Biochemist: What is the target, and where is its site?

Structural biologist: It is Cas8c/Csd1, a subtype I-C CRISPR-associated protein from Lachnospiraceae, possibly just one domain of it. The site covers its N-terminus and a largely helical stretch near its C-terminus. Every structure and binding change here is computed, not measured.

Biochemist: The target sequence is: MSLNEESRNRDYLYGRLLAMADRIEYRTFDRDEDGKRVTNAKRYMNAFAQHPYQTWKVLEERIQPYLQKLDIKERNSYNKTLDEIYELFDEKEFTNNDRLEGLYLLGYHSQSYELKYRPKKAEEEKE

Our 94-residue minibinder starts as: GLEELRIENEEDLEELREDFKEFLRNLRQMFREFVRENPGRGSEKYRRKIREYKEILKQVKEELKKAFGDEIPEDIEELLEEIEEEIEEVEEQL

Structure prediction before any mutation:
Amino acid sequence: MSLNEESRNRDYLYGRLLAMADRIEYRTFDRDEDGKRVTNAKRYMNAFAQHPYQTWKVLEERIQPYLQKLDIKERNSYNKTLDEIYELFDEKEFTNNDRLEGLYLLGYHSQSYELKYRPKKAEEEKE
Amino acid sequence: GLEELRIENEEDLEELREDFKEFLRNLRQMFREFVRENPGRGSEKYRRKIREYKEILKQVKEELKKAFGDEIPEDIEELLEEIEEEIEEVEEQL
């Protein structure tokens, strides 16, 4: 799913935040864990959809130790992306704790898709 | 196609399939909850939400075609059809 990096829709942006939290924690897992571990993002996914602002405050705190485990290049990249997402939020919409709807899923899967399956174009253009 | 993505083996391909299925299952659940909480009122706000779900599904179909071409997994196609039918049924009641 192609990421819309310019969307200012609250639900879409919260979806992007959840995908970032999931990825940051997942990237610290040992390769042999075969995906049996469940990230905090996955554990709180339902609560996040119901109460996004309140749940994000918990998740933001929970991901900090995982960020510190990553090498500095990867950590800076994730922090940059997080900052870009925050800059797209209207403050009033960021604190809007109302239930998320369908665009949240699109934001989540689009951001997750970008992180997991980065377009080969950048790598192929190395020549 | 798949060559435009970082998908180089069967394990990556299976993960991509599961990601799409997870998306569709979550979308269907969210749509069903929306309908349950808004029983049949034909407000413009309600109709706009129905159109939003249809647009999301249309975008997913486009992404599936980009990823799998004419070889979209059968279980994904069945799930798509089920969701389309559910949305159409609700829309017909407006």

Does swapping the binder's Phe23, F23T, give the target a stronger partner?

Structural biologist: No, a weaker one is predicted. Phe23, in the binder's first helix, lies against the target's Met1, Leu105, Leu106 and His109. Threonine reaches only His109, and its new hydrogen bond there apparently cannot replace the nonpolar packing. The starting design remains our template, the best so far.

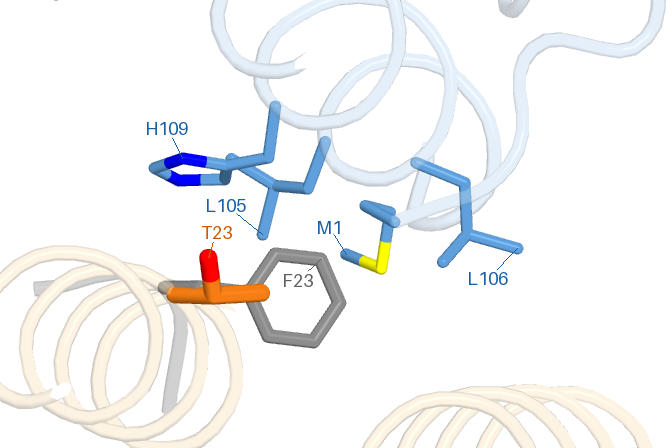
F23T beside the target's Met1, Leu105, Leu106 and His109, with the old side chain gray, the new one orange and target residues blue. Each close-up shows one of several predicted models, with close polar atoms joined by dashes; the discussion ignores those that don't recur across predictions.

Biochemist: What's the verdict on E37D with E52W?

Structural biologist: Unfavorable: far weaker predicted binding. In the template, Glu37 forms a salt bridge with the target's Arg99, and Glu52, in our second helix, touches its Leu103. The new design cannot be placed reliably, so neither swap can be singled out.

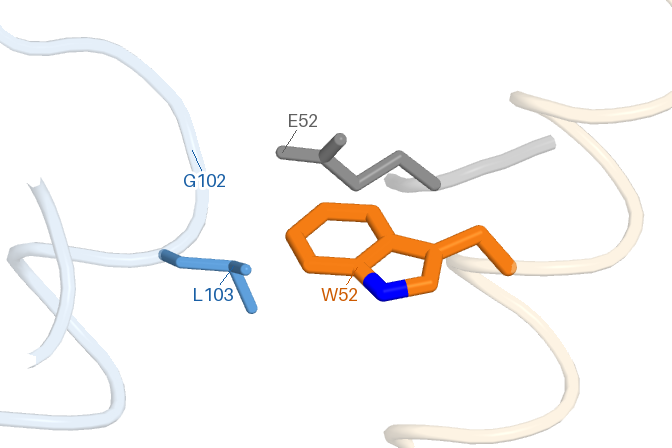
E52W with the target's Gly102 and Leu103.

Biochemist: Is binding preserved with R6L and L16A?

Structural biologist: No, it's predicted to fall sharply. Our loop residue Arg6 loses the target's Tyr117 and Arg118. Leu16, in the first helix, packs against the target's Tyr113 and Tyr117, whereas alanine only grazes Tyr117. Stripping cover from those rings may be the cost, though the swaps come together.

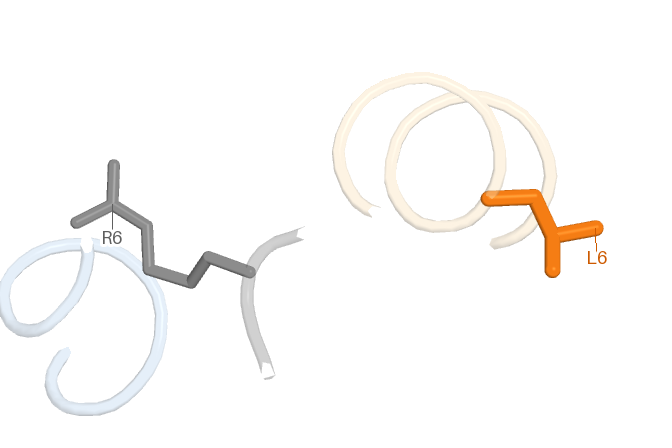
R6L, with the old binder overlaid on the new pose and no target residue close enough to draw.

Biochemist: Is F23E with E63D likely to be harmful?

Structural biologist: Yes, very harmful in the model. Glu23 keeps only the target's His109 and brings a charge to a greasy patch. In our second helix, the shorter Asp63 still touches the target's Met1 but loses Glu63's hydrogen bonds to its Ser2. Either could contribute.

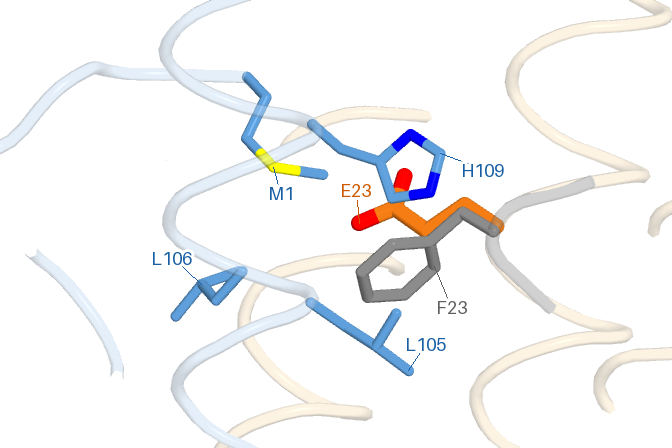
F23E with the target's Met1, Leu105, Leu106 and His109.

Biochemist: Say what M30F does to the interaction.

Structural biologist: It's predicted to tighten it, and this design becomes the template. Both side chains pack from the first helix against the target's Glu101, Tyr104 and Leu105, so the contacts alone don't explain the gain. A broad, rigid ring may fill that space better than flexible methionine.

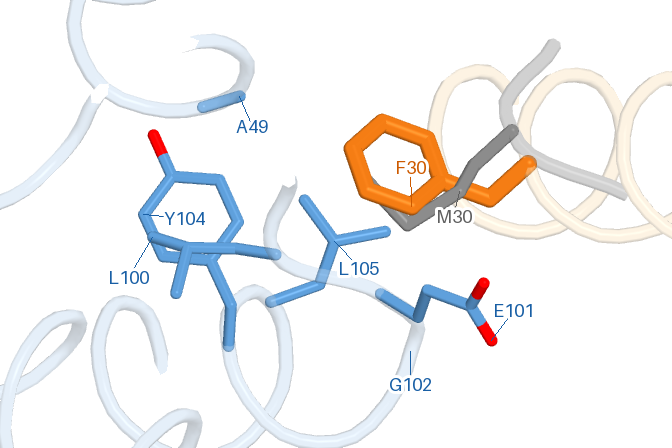
M30F with the target's Ala49, Leu100, Glu101, Gly102, Tyr104 and Leu105.

Biochemist: Do L5D and E15N make a stronger partner?

Structural biologist: No, a computationally equivalent one, so the template stays. Our loop's Leu5 rests on the target's Tyr113 and Tyr117; aspartate instead hydrogen-bonds to Tyr113 and pairs with its Arg118. Meanwhile, Asn15 gives up Glu15's salt bridge to the target's Lys116. These changes may cancel, or both may matter little.

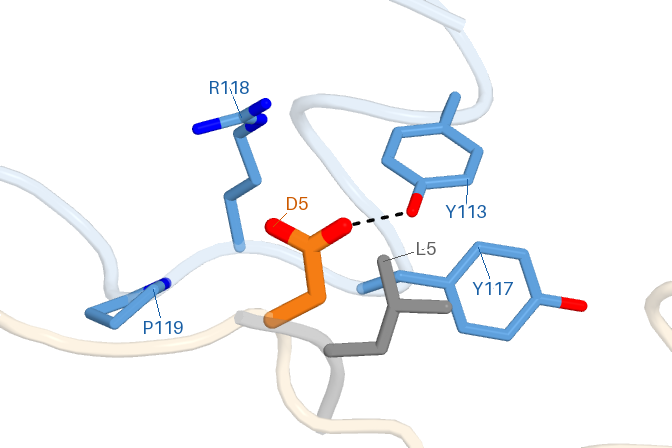
L5D with the target's Tyr113, Tyr117, Arg118 and Pro119.

Biochemist: And the verdict on I56M?

Structural biologist: Indifferent: no real change is predicted, and we keep isoleucine. From the second helix, both residues contact the target's Gly102, Leu103 and Leu106. Methionine is probably pliable enough to fit the same nonpolar surface.

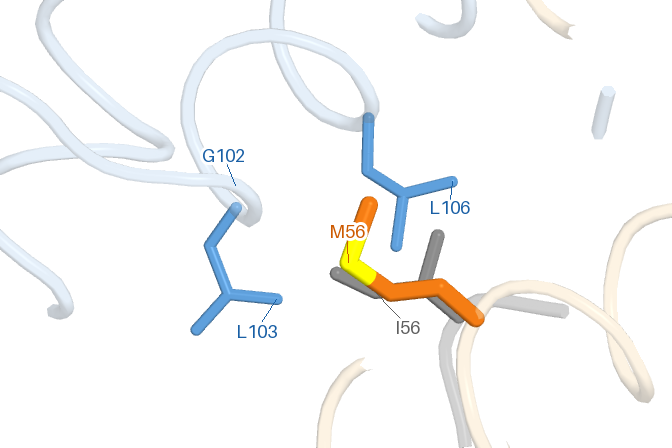
I56M with the target's Gly102, Leu103 and Leu106.

Biochemist: Does binding survive N26Q with E37R?

Structural biologist: It's preserved and improved, by prediction, and both swaps join Phe30 in the template. In our first helix, Gln26 keeps Asn26's contact with the target's Leu105, and its extra length allows a hydrogen bond to His109. Arg37 trades the bridge to the target's Arg99 for one to its Glu101, despite lying near Arg99's like charge. Our Tyr53 also gains a hydrogen bond to Glu101, while our Lys49 loses its bridge there. The credit can't be divided between the swaps.

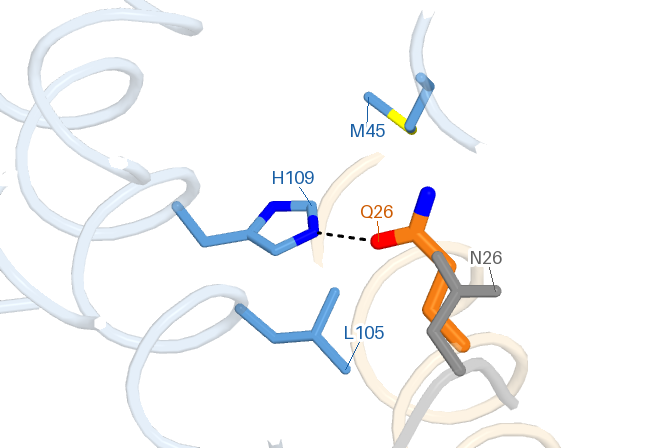
N26Q with the target's Met45, Leu105 and His109.

Biochemist: Would R6E with L94Q hurt?

Structural biologist: No, the pair is predicted neutral and isn't kept. Arg6 touches the target's Tyr117 and bridges to its Glu123, while glutamate holds no lasting contact. Nor does our C-terminal residue 94, before or after. Arg6 looks dispensable, which casts suspicion on L16A in the earlier pair.

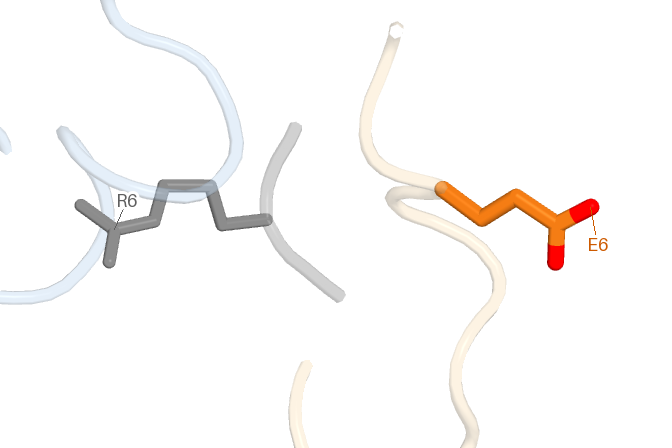
R6E, with the old binder overlaid on the new pose and no target residue close enough to draw.

Biochemist: What does E63D do alone?

Structural biologist: Nothing notable; the modelled interaction holds, and Glu63 stays. Aspartate loses the hydrogen bonds to the target's Met1 and Ser2 but still touches Met1. Those bonds seem to add little, suggesting F23E drove the earlier loss, although that was on another template.

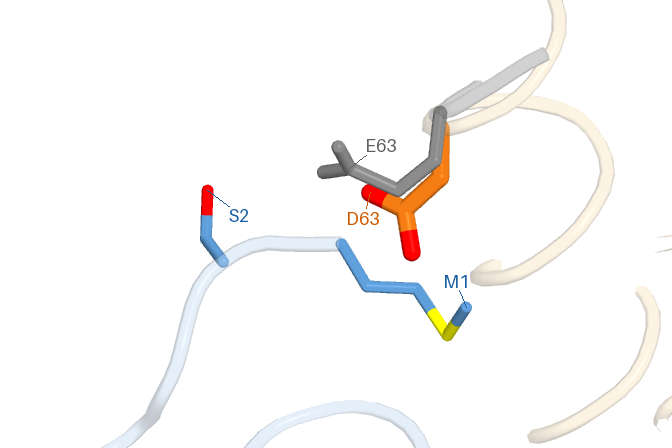
E63D with the target's Met1 and Ser2.

Biochemist: Does F23L give a stronger partner?

Structural biologist: No, an equivalent one is expected, so Phe23 stays. Leucine misses the target's Leu106 but keeps its Met1, Leu105 and His109. Set beside threonine and glutamate, this suggests the position needs hydrophobic bulk, though not necessarily a ring.

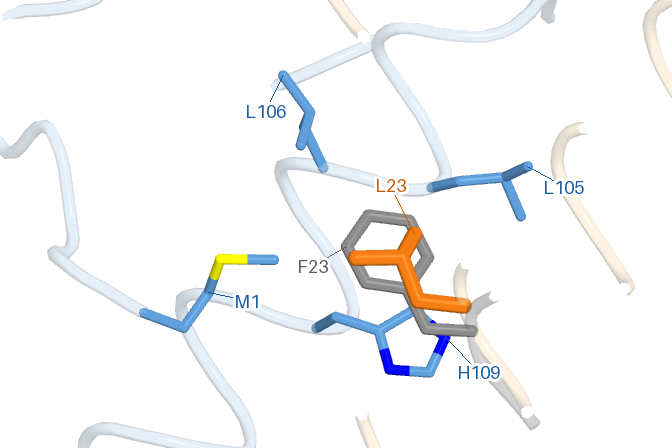
F23L with the target's Met1, Leu105, Leu106 and His109.

Biochemist: What's the verdict on I7L?

Structural biologist: Indifferent in the prediction, and not adopted. Either isomer rests against the target's Tyr117 from our loop, so branching seems unimportant here.

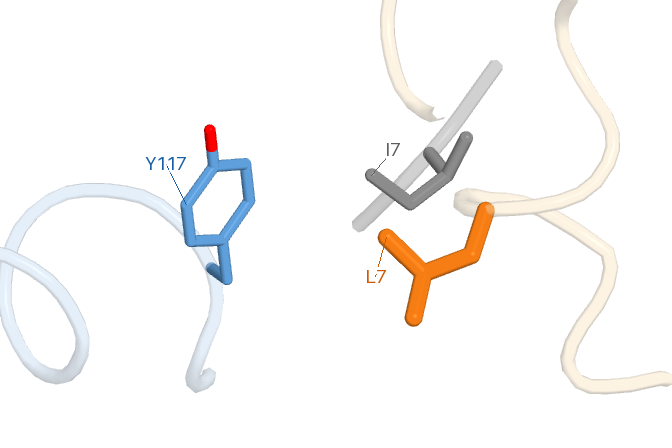
I7L with the target's Tyr117.

Biochemist: Is binding preserved with R48A?

Structural biologist: Yes, essentially preserved in the model, and the template is unchanged. Neither arginine nor alanine at this second-helix position consistently reaches the target.

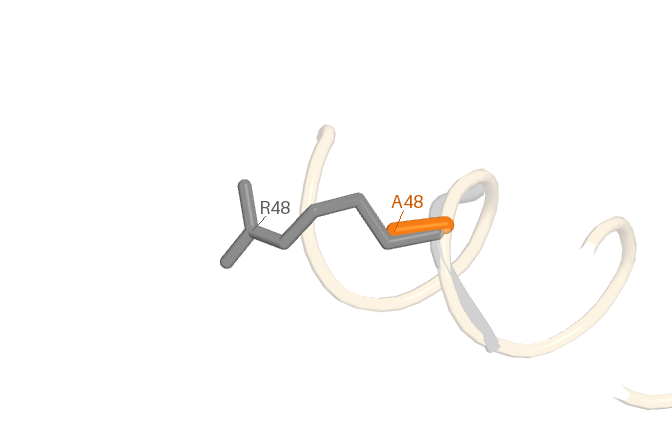
R48A, with no target residue close enough to draw.

Biochemist: Is I56W likely to do harm?

Structural biologist: Yes, a large loss is predicted. Tryptophan contacts the target's Gly102, Leu103 and Leu106, as isoleucine does. But our Ile7, Phe20 and Phe30 lose the target's Tyr117, Tyr113 and Ala49, respectively. The bulky ring may be shifting the whole binder.

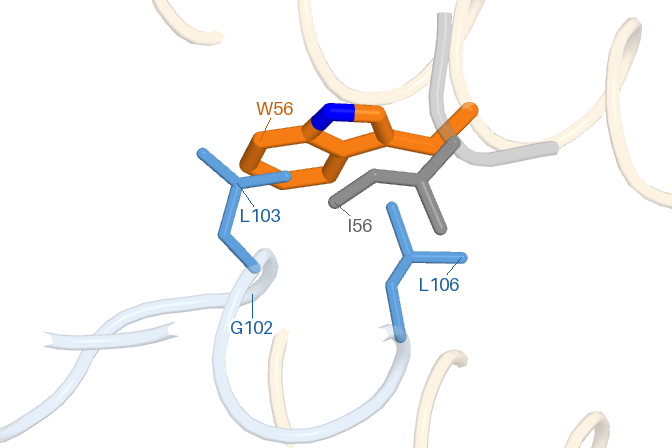
I56W with the target's Gly102, Leu103 and Leu106.

Biochemist: Say what I56L does.

Structural biologist: It loosens the predicted interaction. Leucine keeps the target's Gly102 and Leu106 but loses Leu103, which isoleucine and methionine both reach. Shape apparently matters here as well as size.

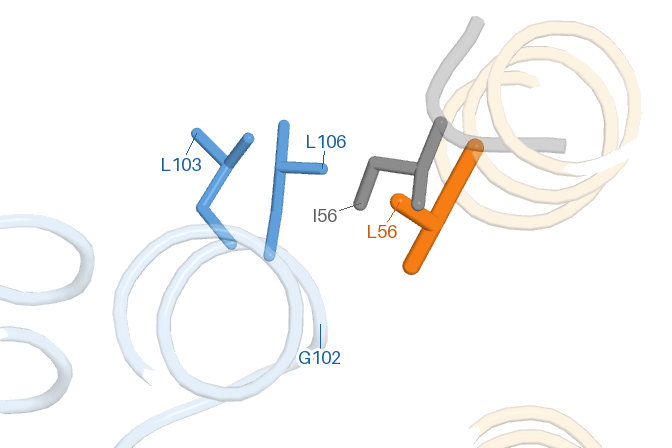
I56L with the target's Gly102, Leu103 and Leu106.

Biochemist: Do F23L and R48A together make a stronger partner?

Structural biologist: No, the prediction is level with the template, which stays. Leu23 again gives up only the target's Leu106, and residue 48 remains out of contact, matching the single swaps.

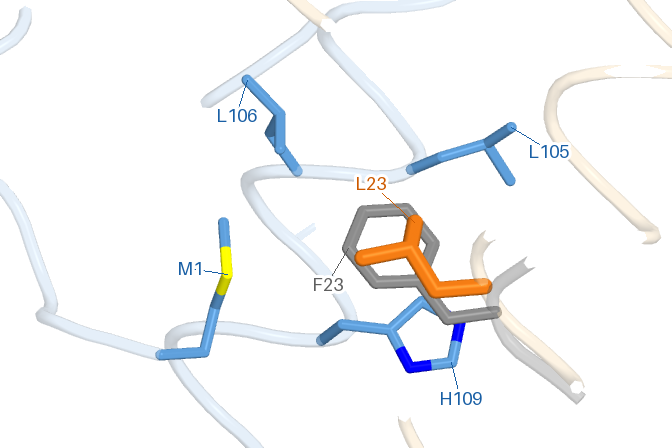
F23L with the target's Met1, Leu105, Leu106 and His109.

Biochemist: And the verdict on L5E?

Structural biologist: Indifferent: no real computed change, so Leu5 stays. Glutamate only brushes the target's Tyr117, where leucine packs, and our Arg6 leaves that ring too. This end of our loop seems to carry little load.

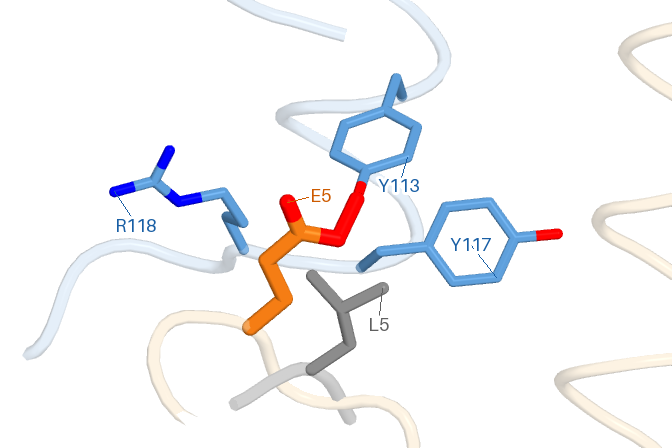
L5E with the target's Tyr113, Tyr117 and Arg118.

Biochemist: Is binding preserved with L5D and E63F?

Structural biologist: Yes, it's predicted to hold, and neither is adopted. Asp5 again trades the target's Tyr117 for Tyr113 and Arg118. Phe63 replaces Glu63's hydrogen bonds with packing against the target's Met1 and Tyr113. Both positions appear tolerant.

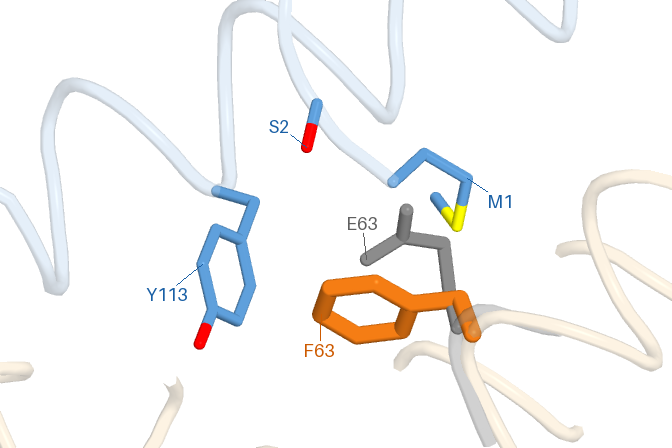
E63F with the target's Met1, Ser2 and Tyr113.

Biochemist: Which design is best overall?

Structural biologist: The one carrying N26Q, M30F and E37R, predicted to bind far better than the start, with a confidently modelled interface. Its sequence is: GLEELRIENEEDLEELREDFKEFLRQLRQFFREFVRRNPGRGSEKYRRKIREYKEILKQVKEELKKAFGDEIPEDIEELLEEIEEEIEEVEEQL

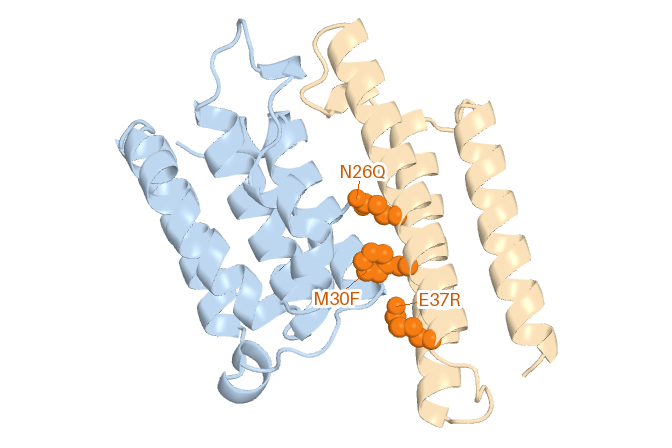
The final complex, with the target pale blue, the binder pale orange and side chains that differ from the start as orange spheres.

Biochemist: So what does this target want from a binder?

Structural biologist: The predictions favor well-fitted hydrophobic packing along its helix from Gly102 to His109. That means phenylalanine or leucine at binder position 23, phenylalanine at 30, and isoleucine or methionine at 56. They also favor Gln26 and Arg37 as a pair, reaching the target's His109 and Glu101. Our Leu16 is probably worth keeping against its Tyr113 and Tyr117, whereas binder positions 5, 6, 7, 15, 48, 63 and 94 look forgiving. They disfavor small polar or acidic residues at 23, tryptophan or leucine at 56, and the pairs E37D with E52W and R6L with L16A.